The target is an ABM domain-containing protein from Alphaproteobacteria.

Target sequence: MYIAMNRFRVVPGFEEAFENQWKAREGRLAEMPGYIEFHMLKGPKAEDHTLYASHTVWETHAHFVAWTKSEQFRAAHARAGESKVQYLSGPHFEGFDVIIHEDRSGKRSASEAA

Starting binder sequence: SAIEELLEAAEELLELMEEIAKIDGGFYYAESVFRLQYELFVEEYEEGAEDIEESFENFQEWYEEFKEQAIRALRRLARQ

Predicted structure:
């Protein structure tokens, strides 16, 4: 299981534009093999930005990599350079291999990676 | 090699995209998307991926796409 996160520092006043852009976007991830779920998260508001994070769950790292090479990903980013949302810096990408997973029943799995 | 030439061009494009983003903070999003593609391709190349030719063609398409986006952004900035 692999989790892709992207952190966005949105300039104050652009929060609604950011949220609307993301609400309009979703539907292409659901076409992808190995896609599990997506959350867009609104974090703390600081003086110079509001923090947002995307959190996407994949069955495997390879499924995520296939997504980044897909026509669906390309179509979703074809107008990236025309974004009207202002950012303080480039969004920060981090990818994580899930080493421990526990569901709401308390059922738990762990990788043997050391 | 063709791969190494593309990587050098991509690094130059990333530098240009960051300069554009310093003027127009909306362009940081485009820069981050291309940087992800660049970093993923570099990782595959350095690890000796067996399907590197397919990955090279895919990354070349990304390079051309984001080069065009950078040119359009520069034209928009030049009109100000």
């Amino acid at each position: 299981m692999y989790i892709a996160m992207n952190r966005f520092r949105v300039v104050p006043g652009f929060e609604e534009a950011f949220e609307n852009q993301w609400k309009a976007r979703e539907g292409r991830l659901a076409e992808m093999p190995g896609y599990i779920e997506f959350h867009m998260l609104k974090g703390p508001k600081a003086e110079d930005h509001t923090l947002y994070a995307s959190h996407t769950v994949w069955e495997t790292h390879a499924h995520f990599v296939a997504w980044t090479k897909s026509e669906q990903f390309r179509a979703a980013h074809a107008r990236a350079g025309e974004s009207k949302v202002q950012y303080l810096s480039g969004p920060h990408f981090e990818g994580f291999d899930v080493i421990i997973h526990e569901d709401r029943s308390g059922k738990r799995s762990a990788s043997e990676a050391a | 090699s063709a791969i190494e030439e593309l990587l050098e061009a991509a690094e130059e494009l990333l530098e240009l995209m960051e300069e554009i983003a310093k003027i127009d903070g909306g362009f940081y999003y485009a820069e981050s998307v291309f940087r992800l593609q660049y970093e993923l391709f570099v990782e595959e190349y350095e690890e000796g991926a067996e399907d590197i030719e397919e990955s090279f063609e895919n990354f070349q398409e990304w390079y051309e796409e984001f080069k065009e986006q950078a040119i359009r952004a520069l034209r928009r900035l030049a009109r100000q």

All structures and binding effects described here are computed predictions, and none was measured.

## Design 1

L40Y/N58K/E65I is predicted to cause a large loss in affinity relative to the starting binder, which remains the template. Originally, binder L40 rests against target T68, N58 lies against target K69, and E65 grazes target A78. The variant cannot be placed reliably, so its contacts are unknown. Crowding by tyrosine or repulsion between the two lysines could be responsible.

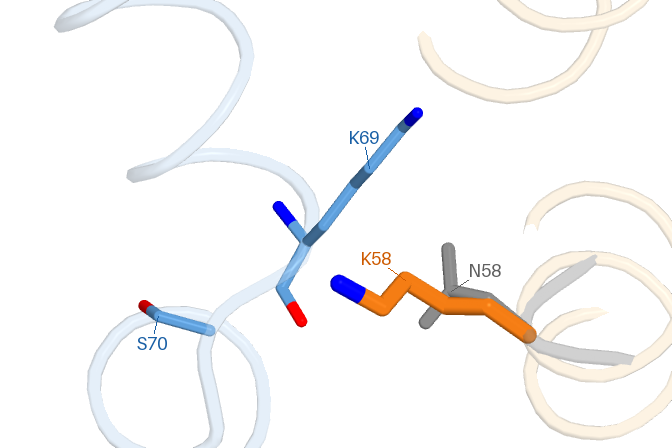
N58K near target K69 and S70, with the variant overlaid on the earlier pose: old side chain gray, new one orange, target residues blue. Only one of the repeated predictions is pictured each time, with dashes for its possible hydrogen bonds; the discussion ignores those that don't recur across predictions.

## Design 2

L40I/E65D appears to boost binding in the model, and becomes the template. Binder I40 keeps the leucine's contact with target T68, while the shorter acid at position 65 shifts its light touch from target A78 to R74. An acid suits that positively charged neighbour, but neither change can be credited alone.

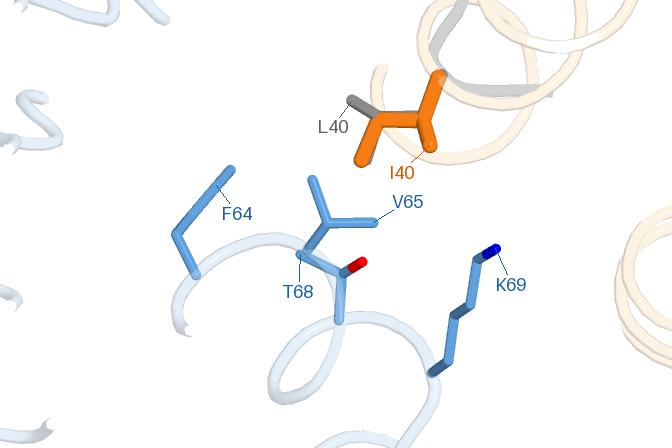
L40I beside target F64, V65, T68 and K69.

## Design 3

D24P/E31R/Q37R is a large predicted regression from the template. Binder R37 keeps the glutamine's hydrogen bond to the target T68 backbone and adds contacts with T68 and F73, while position 31 still only brushes target G90. Proline, however, gives up binder D24's hydrogen bond to target Q86, and binder G25 loses its backbone pairing with target Y87. Disturbance at this end of the second helix may outweigh the added contacts.

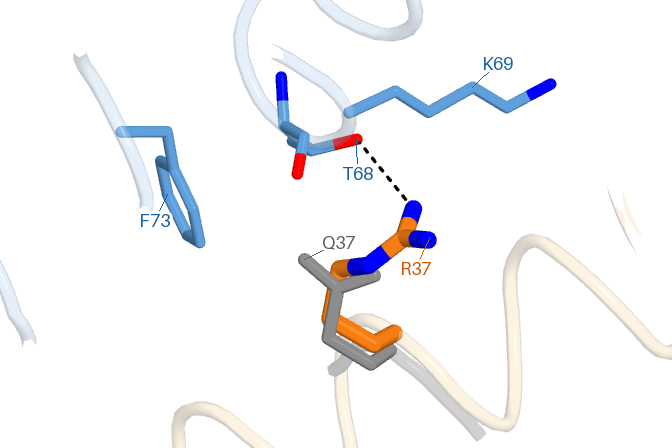
Q37R with target T68, K69 and F73.

## Design 4

Adding D24E/V33L should make binding weaker, according to the prediction. The longer acid at binder position 24 loses the hydrogen bond to target Q86 and merely skims Q86 and G81. Binder L33 meets target H77 as valine did, but binder F66 leaves target A80. Both changes preserve chemical character, which suggests that side-chain length and shape matter.

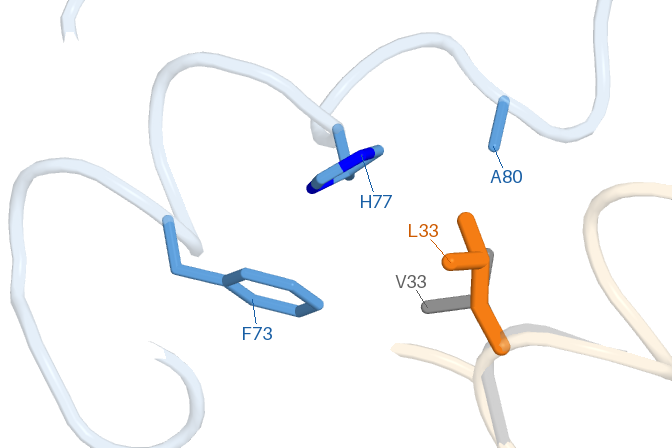
V33L facing target F73, H77 and A80.

## Design 5

A30H/E44R brings a large computed loss in affinity. Binder E44 forms a salt bridge with target K69, and arginine replaces that attraction with neighbouring positive charges. Binder H30 keeps the contact with target A80 and adds a hydrogen bond to the G81 backbone, yet binder Y29 loses its hold on target H77. Both repulsion and crowding are plausible costs.

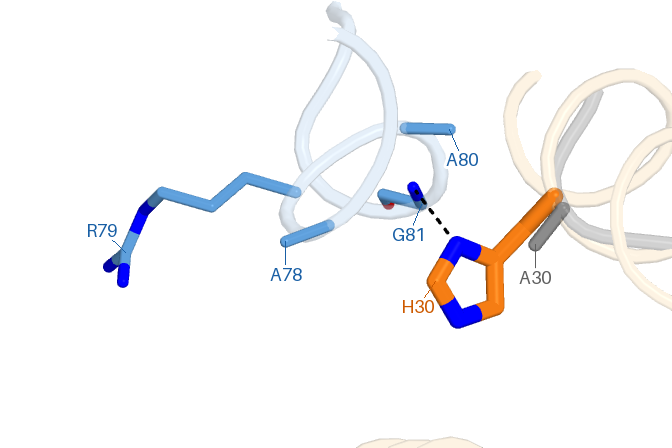
A30H alongside target A78, R79, A80 and G81.

## Design 6

In the model, Y28W/V33A/E44A appears to compromise binding severely. Binder Y28 lies along target Y87, L88, S89 and G90, and tryptophan misses L88. Binder A33 still touches target H77, with less nonpolar surface to offer, and A44 cannot form the salt bridge to target K69. Hydrogen bonds from binder D24 and Y29 also disappear, so the damage may have several sources.

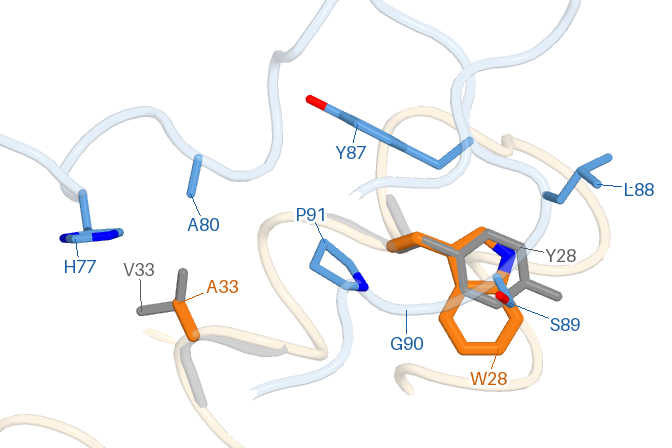
Y28W/V33A with target H77, A80 and the stretch from Y87 to P91.

## Design 7

F27R/Q37L falls far behind the template in predicted binding. In the template, the ring of binder F27 covers target G81, and Q37 hydrogen-bonds to the target T68 backbone. No dependable arrangement emerges for the variant. Glycine leaves backbone exposed for a flat ring to rest on, a role that flexible, charged arginine may fill poorly.

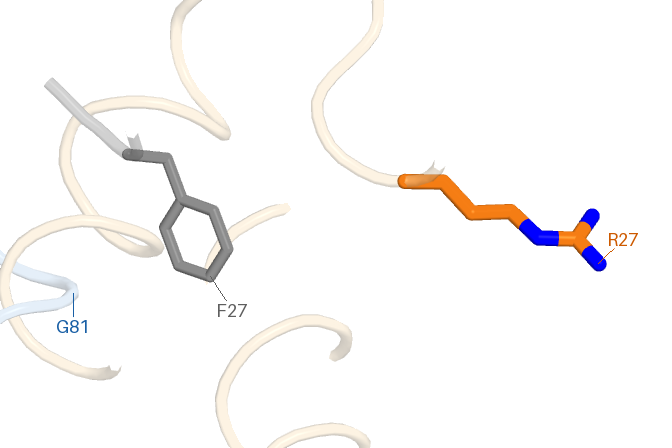
F27R near target G81, with the variant overlaid on the earlier pose.

## Design 8

S32G/N58I/W62Q is expected to make binding tighter, and all three changes enter the template. Binder W62 lay against target F73 and R74, whereas Q62 hydrogen-bonds to the T68 backbone. Binder I58 turns a marginal contact into packing against target K69, whose long hydrocarbon stem suits a nonpolar partner. Binder G32 retains only a light touch on target P91.

Nearby, binder Q37 settles against target F73 and D65 forms a salt bridge with target R74. Removing tryptophan may make room for both, though its effect is not isolated.

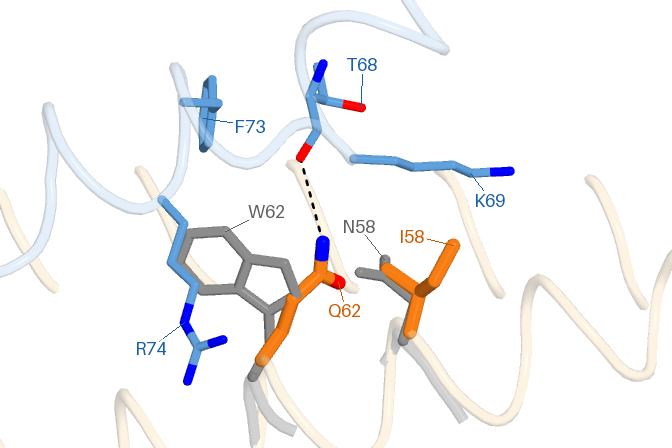
W62Q and N58I with target T68, K69, F73 and R74.

## Design 9

V33Y/E44W gives a large predicted drop in affinity. Binder Y33 contacts target F73 and H77 just as valine does, but must fit a much larger group there. Binder W44 reaches target V65 at the expense of the K69 salt bridge. Losing that charge pair is a likely cost, shared with designs 5 and 6.

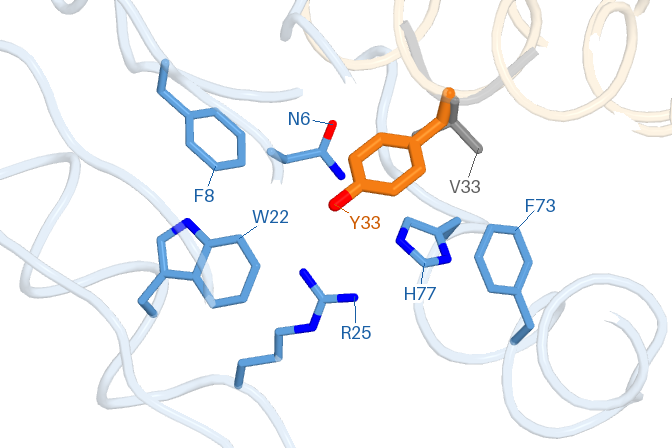
V33Y among target N6, F8, W22, R25, F73 and H77.

## Design 10

E8G/E18R/E68Q appears to weaken modelled binding greatly. None of these binder positions holds a steady target contact before or after, yet binder D24 and G25 lose their hydrogen bonds to target Q86 and Y87. The effect is presumably indirect: glycine may destabilize the first helix, or the shift in charge may alter how the binder sits.

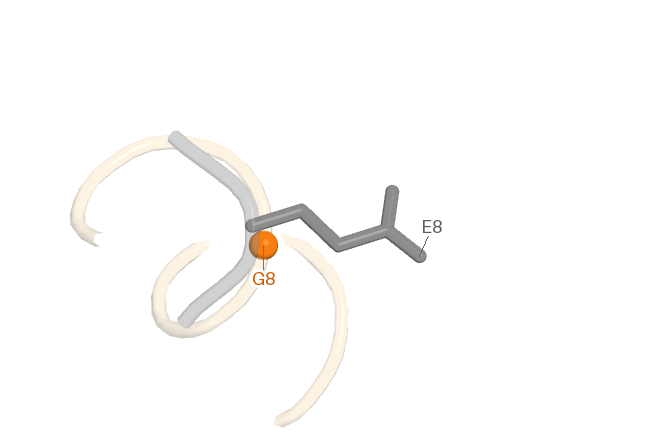
E8G, with no target residue close enough to be drawn.

## Design 11

V33I/E61Q leaves predicted binding about level with the template, and is not carried forward. Isoleucine, branched like valine, preserves the contacts with target F73 and H77. Binder Q61 gives up the glutamate's salt bridge to target R74 but still lies against it. That bridge seems dispensable, perhaps because binder D65 also pairs with R74.

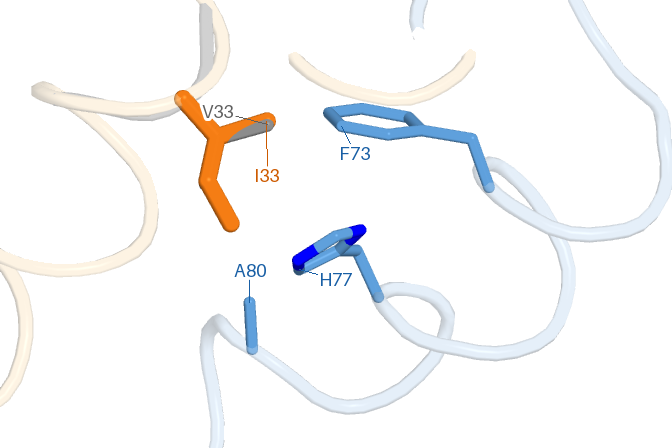
V33I next to target F73, H77 and A80.

## Design 12

Adding E15R/E61Q/I71E should tighten binding by the model's estimate, and this design becomes the template. Binder Q61 again trades a salt bridge for packing against target R74, and binder Q69 regains a hydrogen bond to the target A78 backbone. Positions 15 and 71 make no lasting target contact in either form. Since E61Q was part of a neutral design, they may help indirectly, but the contacts do not show how.

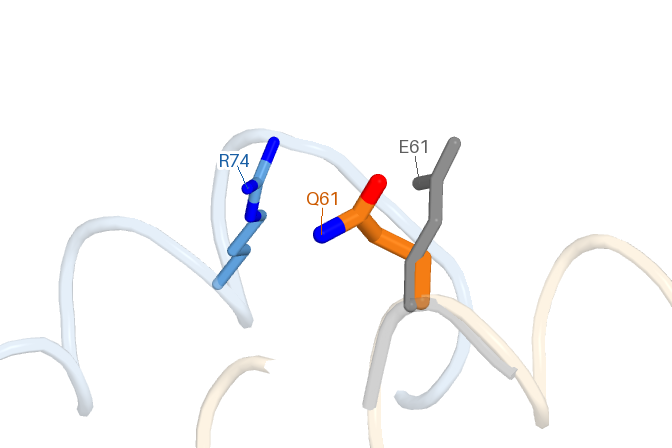
E61Q beside target R74.

## Design 13

D24L/A30V shows a computed loss in affinity. Leucine removes binder D24's remaining light contact with target Q86. Binder V30 sits against target A80 as alanine did, but binder Q69 loses its hydrogen bond to the A80 backbone, and L36 leaves target F64. Even a modest increase in bulk at position 30 may hold the surfaces apart.

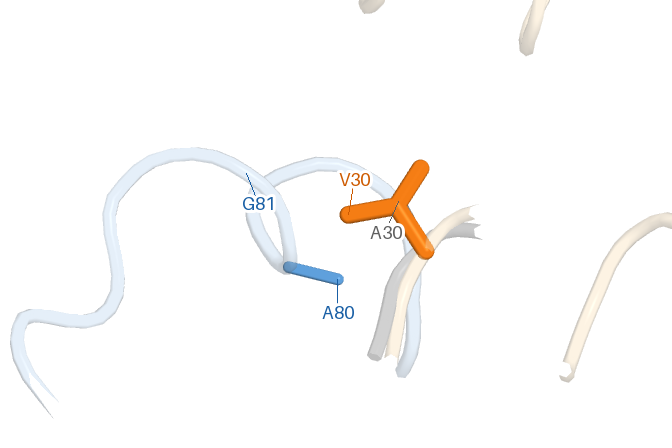
A30V against target A80 and G81.

## Design 14

A30K/G32Q is predicted to compromise binding badly. Binder K30 extends beyond target A80 to G81 and hydrogen-bonds to the backbone of H77 and A78, while Q32 presses more closely on target P91 than glycine did. Meanwhile, binder G25 loses its bonds to target Q86 and Y87, and F27 leaves target G81. The larger side chains seem to win contacts by displacing their neighbours.

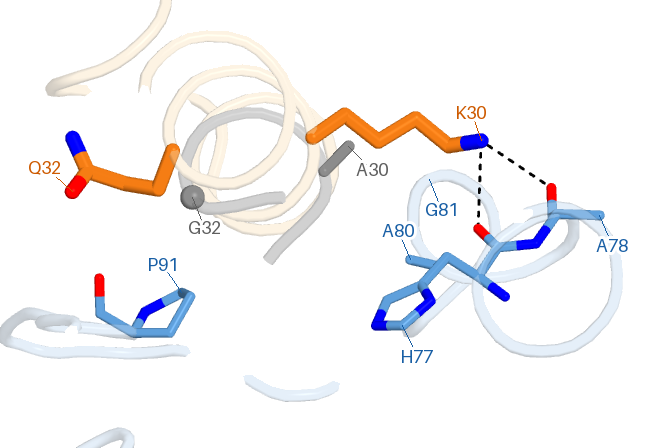
A30K/G32Q with target H77, A78, A80, G81 and P91.

## Design 15

Y28M/S55Y/Q69N is a step back in predicted binding. Binder M28 keeps the tyrosine's contacts with target Y87 through S89 but misses G90, and Y55 replaces serine's hydrogen bond to target K69 with packing. Binder Q69 hydrogen-bonds to the backbone of target H77, A78, A80 and G81, whereas asparagine hardly reaches A78 and G81. The shorter amide is probably too short for this network.

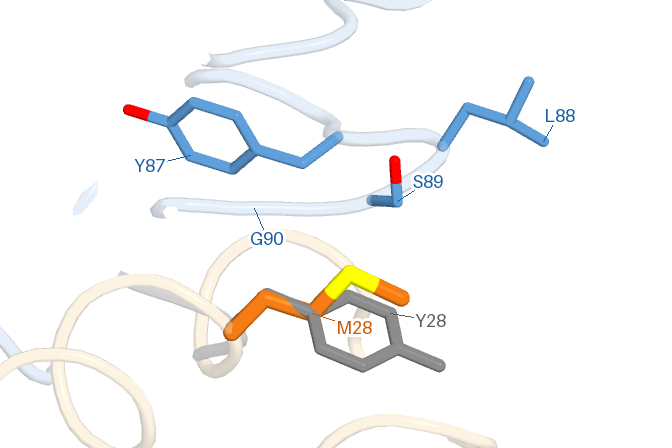
Y28M along target Y87, L88, S89 and G90.

## Design 16

Y28F/G32Y is expected to make binding weaker. Binder F28 preserves the tyrosine's contacts from target Y87 to G90. Binder Y32 goes well beyond glycine's light touch, leaning on target P91 and N6 and hydrogen-bonding to N6. These contacts do not explain the decline, which could reflect the missing hydroxyl at position 28 or strain at 32.

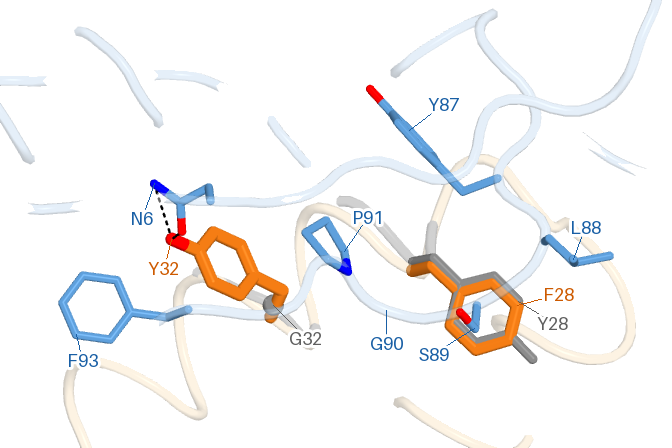
Y28F/G32Y with target N6, Y87 through P91, and F93.

## Design 17

E12R/E31L/K67R produces essentially no change in computed affinity, so the template stands. Binder positions 12 and 67 have no steady target partner before or after. Leucine drops binder E31's faint contact with target G90, and binder L36 loses target F64. Neither contact appears essential.

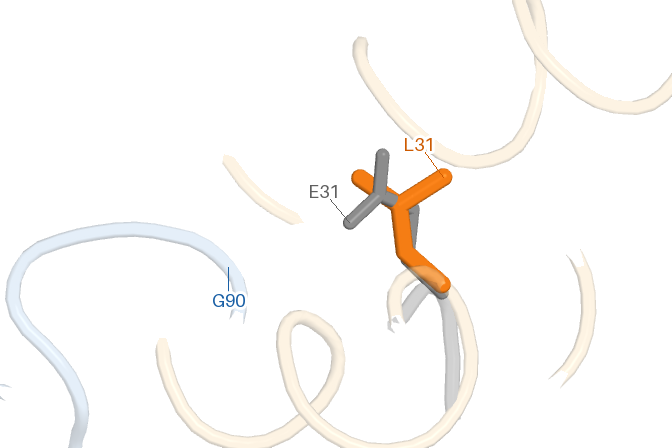
E31L near target G90.

## Design 18

Y28I/F66E appears to impair modelled binding sharply. Binder I28 touches target Y87, S89 and G90 but loses L88. Glutamate removes binder F66's slight contacts with target H77 and A80, and binder Q69 loses its bond to the target A78 backbone. Isoleucine may cover the target loop less well than a ring, and a charge at position 66 may unsettle the binder's own packing.

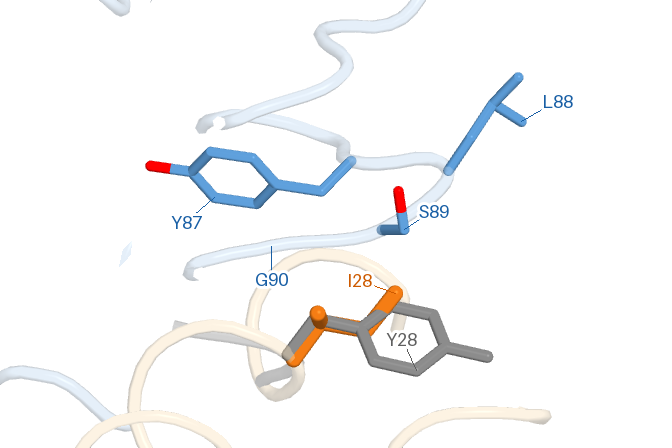
Y28I beside target Y87, L88, S89 and G90.

## Design 19

E31L/Q37L/E68Q is about even with the template in predicted binding, and is not adopted. Binder L37 rests against target F73 as glutamine did, a natural fit for a nonpolar side chain. Position 31 again loses its touch on target G90, and position 68 remains without a partner. This tolerance points toward F27R as the problem in design 7, and E8G or E18R in design 10, although those designs had earlier templates.

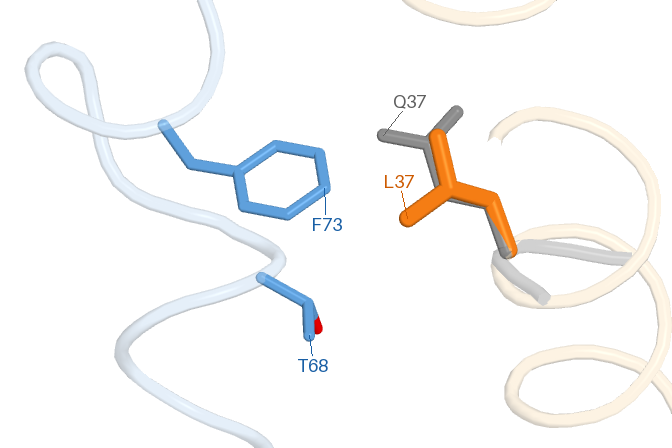
Q37L with target T68 and F73.

## The final binder

Design 12 is the best overall, carrying E15R/S32G/L40I/N58I/E61Q/W62Q/E65D/I71E. Its predicted binding is far better than that of the starting binder, and its interface is modelled with confidence.

Final sequence: SAIEELLEAAEELLRLMEEIAKIDGGFYYAEGVFRLQYEIFVEEYEEGAEDIEESFEIFQQQYEDFKEQAERALRRLARQ

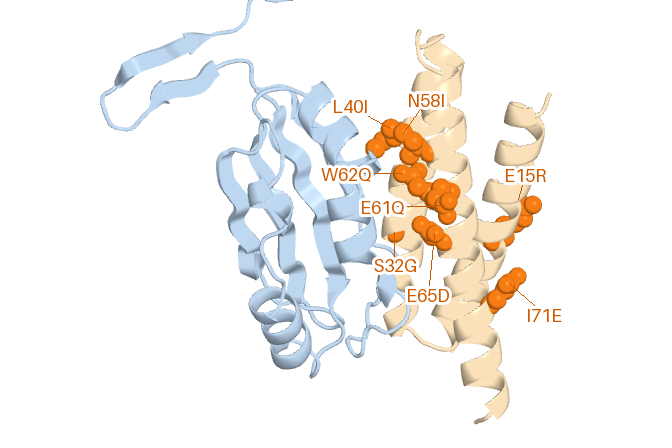
The whole final complex, with the target pale blue, the binder pale orange and side chains that differ from the start as orange spheres.

## What the predictions favor

The binder's second and third helices carry the interface. Because the changes came in groups, the preferences at individual positions are inferences.

Along the target loop from G81 to G90, the predictions favor close backbone pairing, with binder G25 and G26 bonding to target V85, Q86 and Y87. Aromatic residues accompany them: binder F27 over target G81, and Y28 along target Y87 to G90. Binder Y29, never varied, touches target F8, H77, A80 and Y87 and hydrogen-bonds to R25 and H77.

In the middle, compact side chains fare best: alanine at binder position 30, glycine at 32, and valine or isoleucine at 33. Binder L36 meets target F64 and F93, I40 meets target T68, and either glutamine or leucine at 37 suits target F73.

The target's positive charges are best met by acids, with binder E44 at target K69 and D65 at target R74. Binder S55 and I58 add a hydrogen bond and nonpolar cover at K69, while position 61 can be neutral. Long polar side chains serve the exposed target backbone: binder Q62 at T68, Q69 across the stretch from H77 to G81, and R76 at G81. Binder R72 pairs with target E82.

The predictions argue against enlarging binder positions 30 and 32, removing the acid at 44, shortening Q69, or replacing D24, F27, Y28 or F66. A new contact is of doubtful value if it disrupts the backbone pairing with the target loop, and even changes away from the interface can cost those bonds.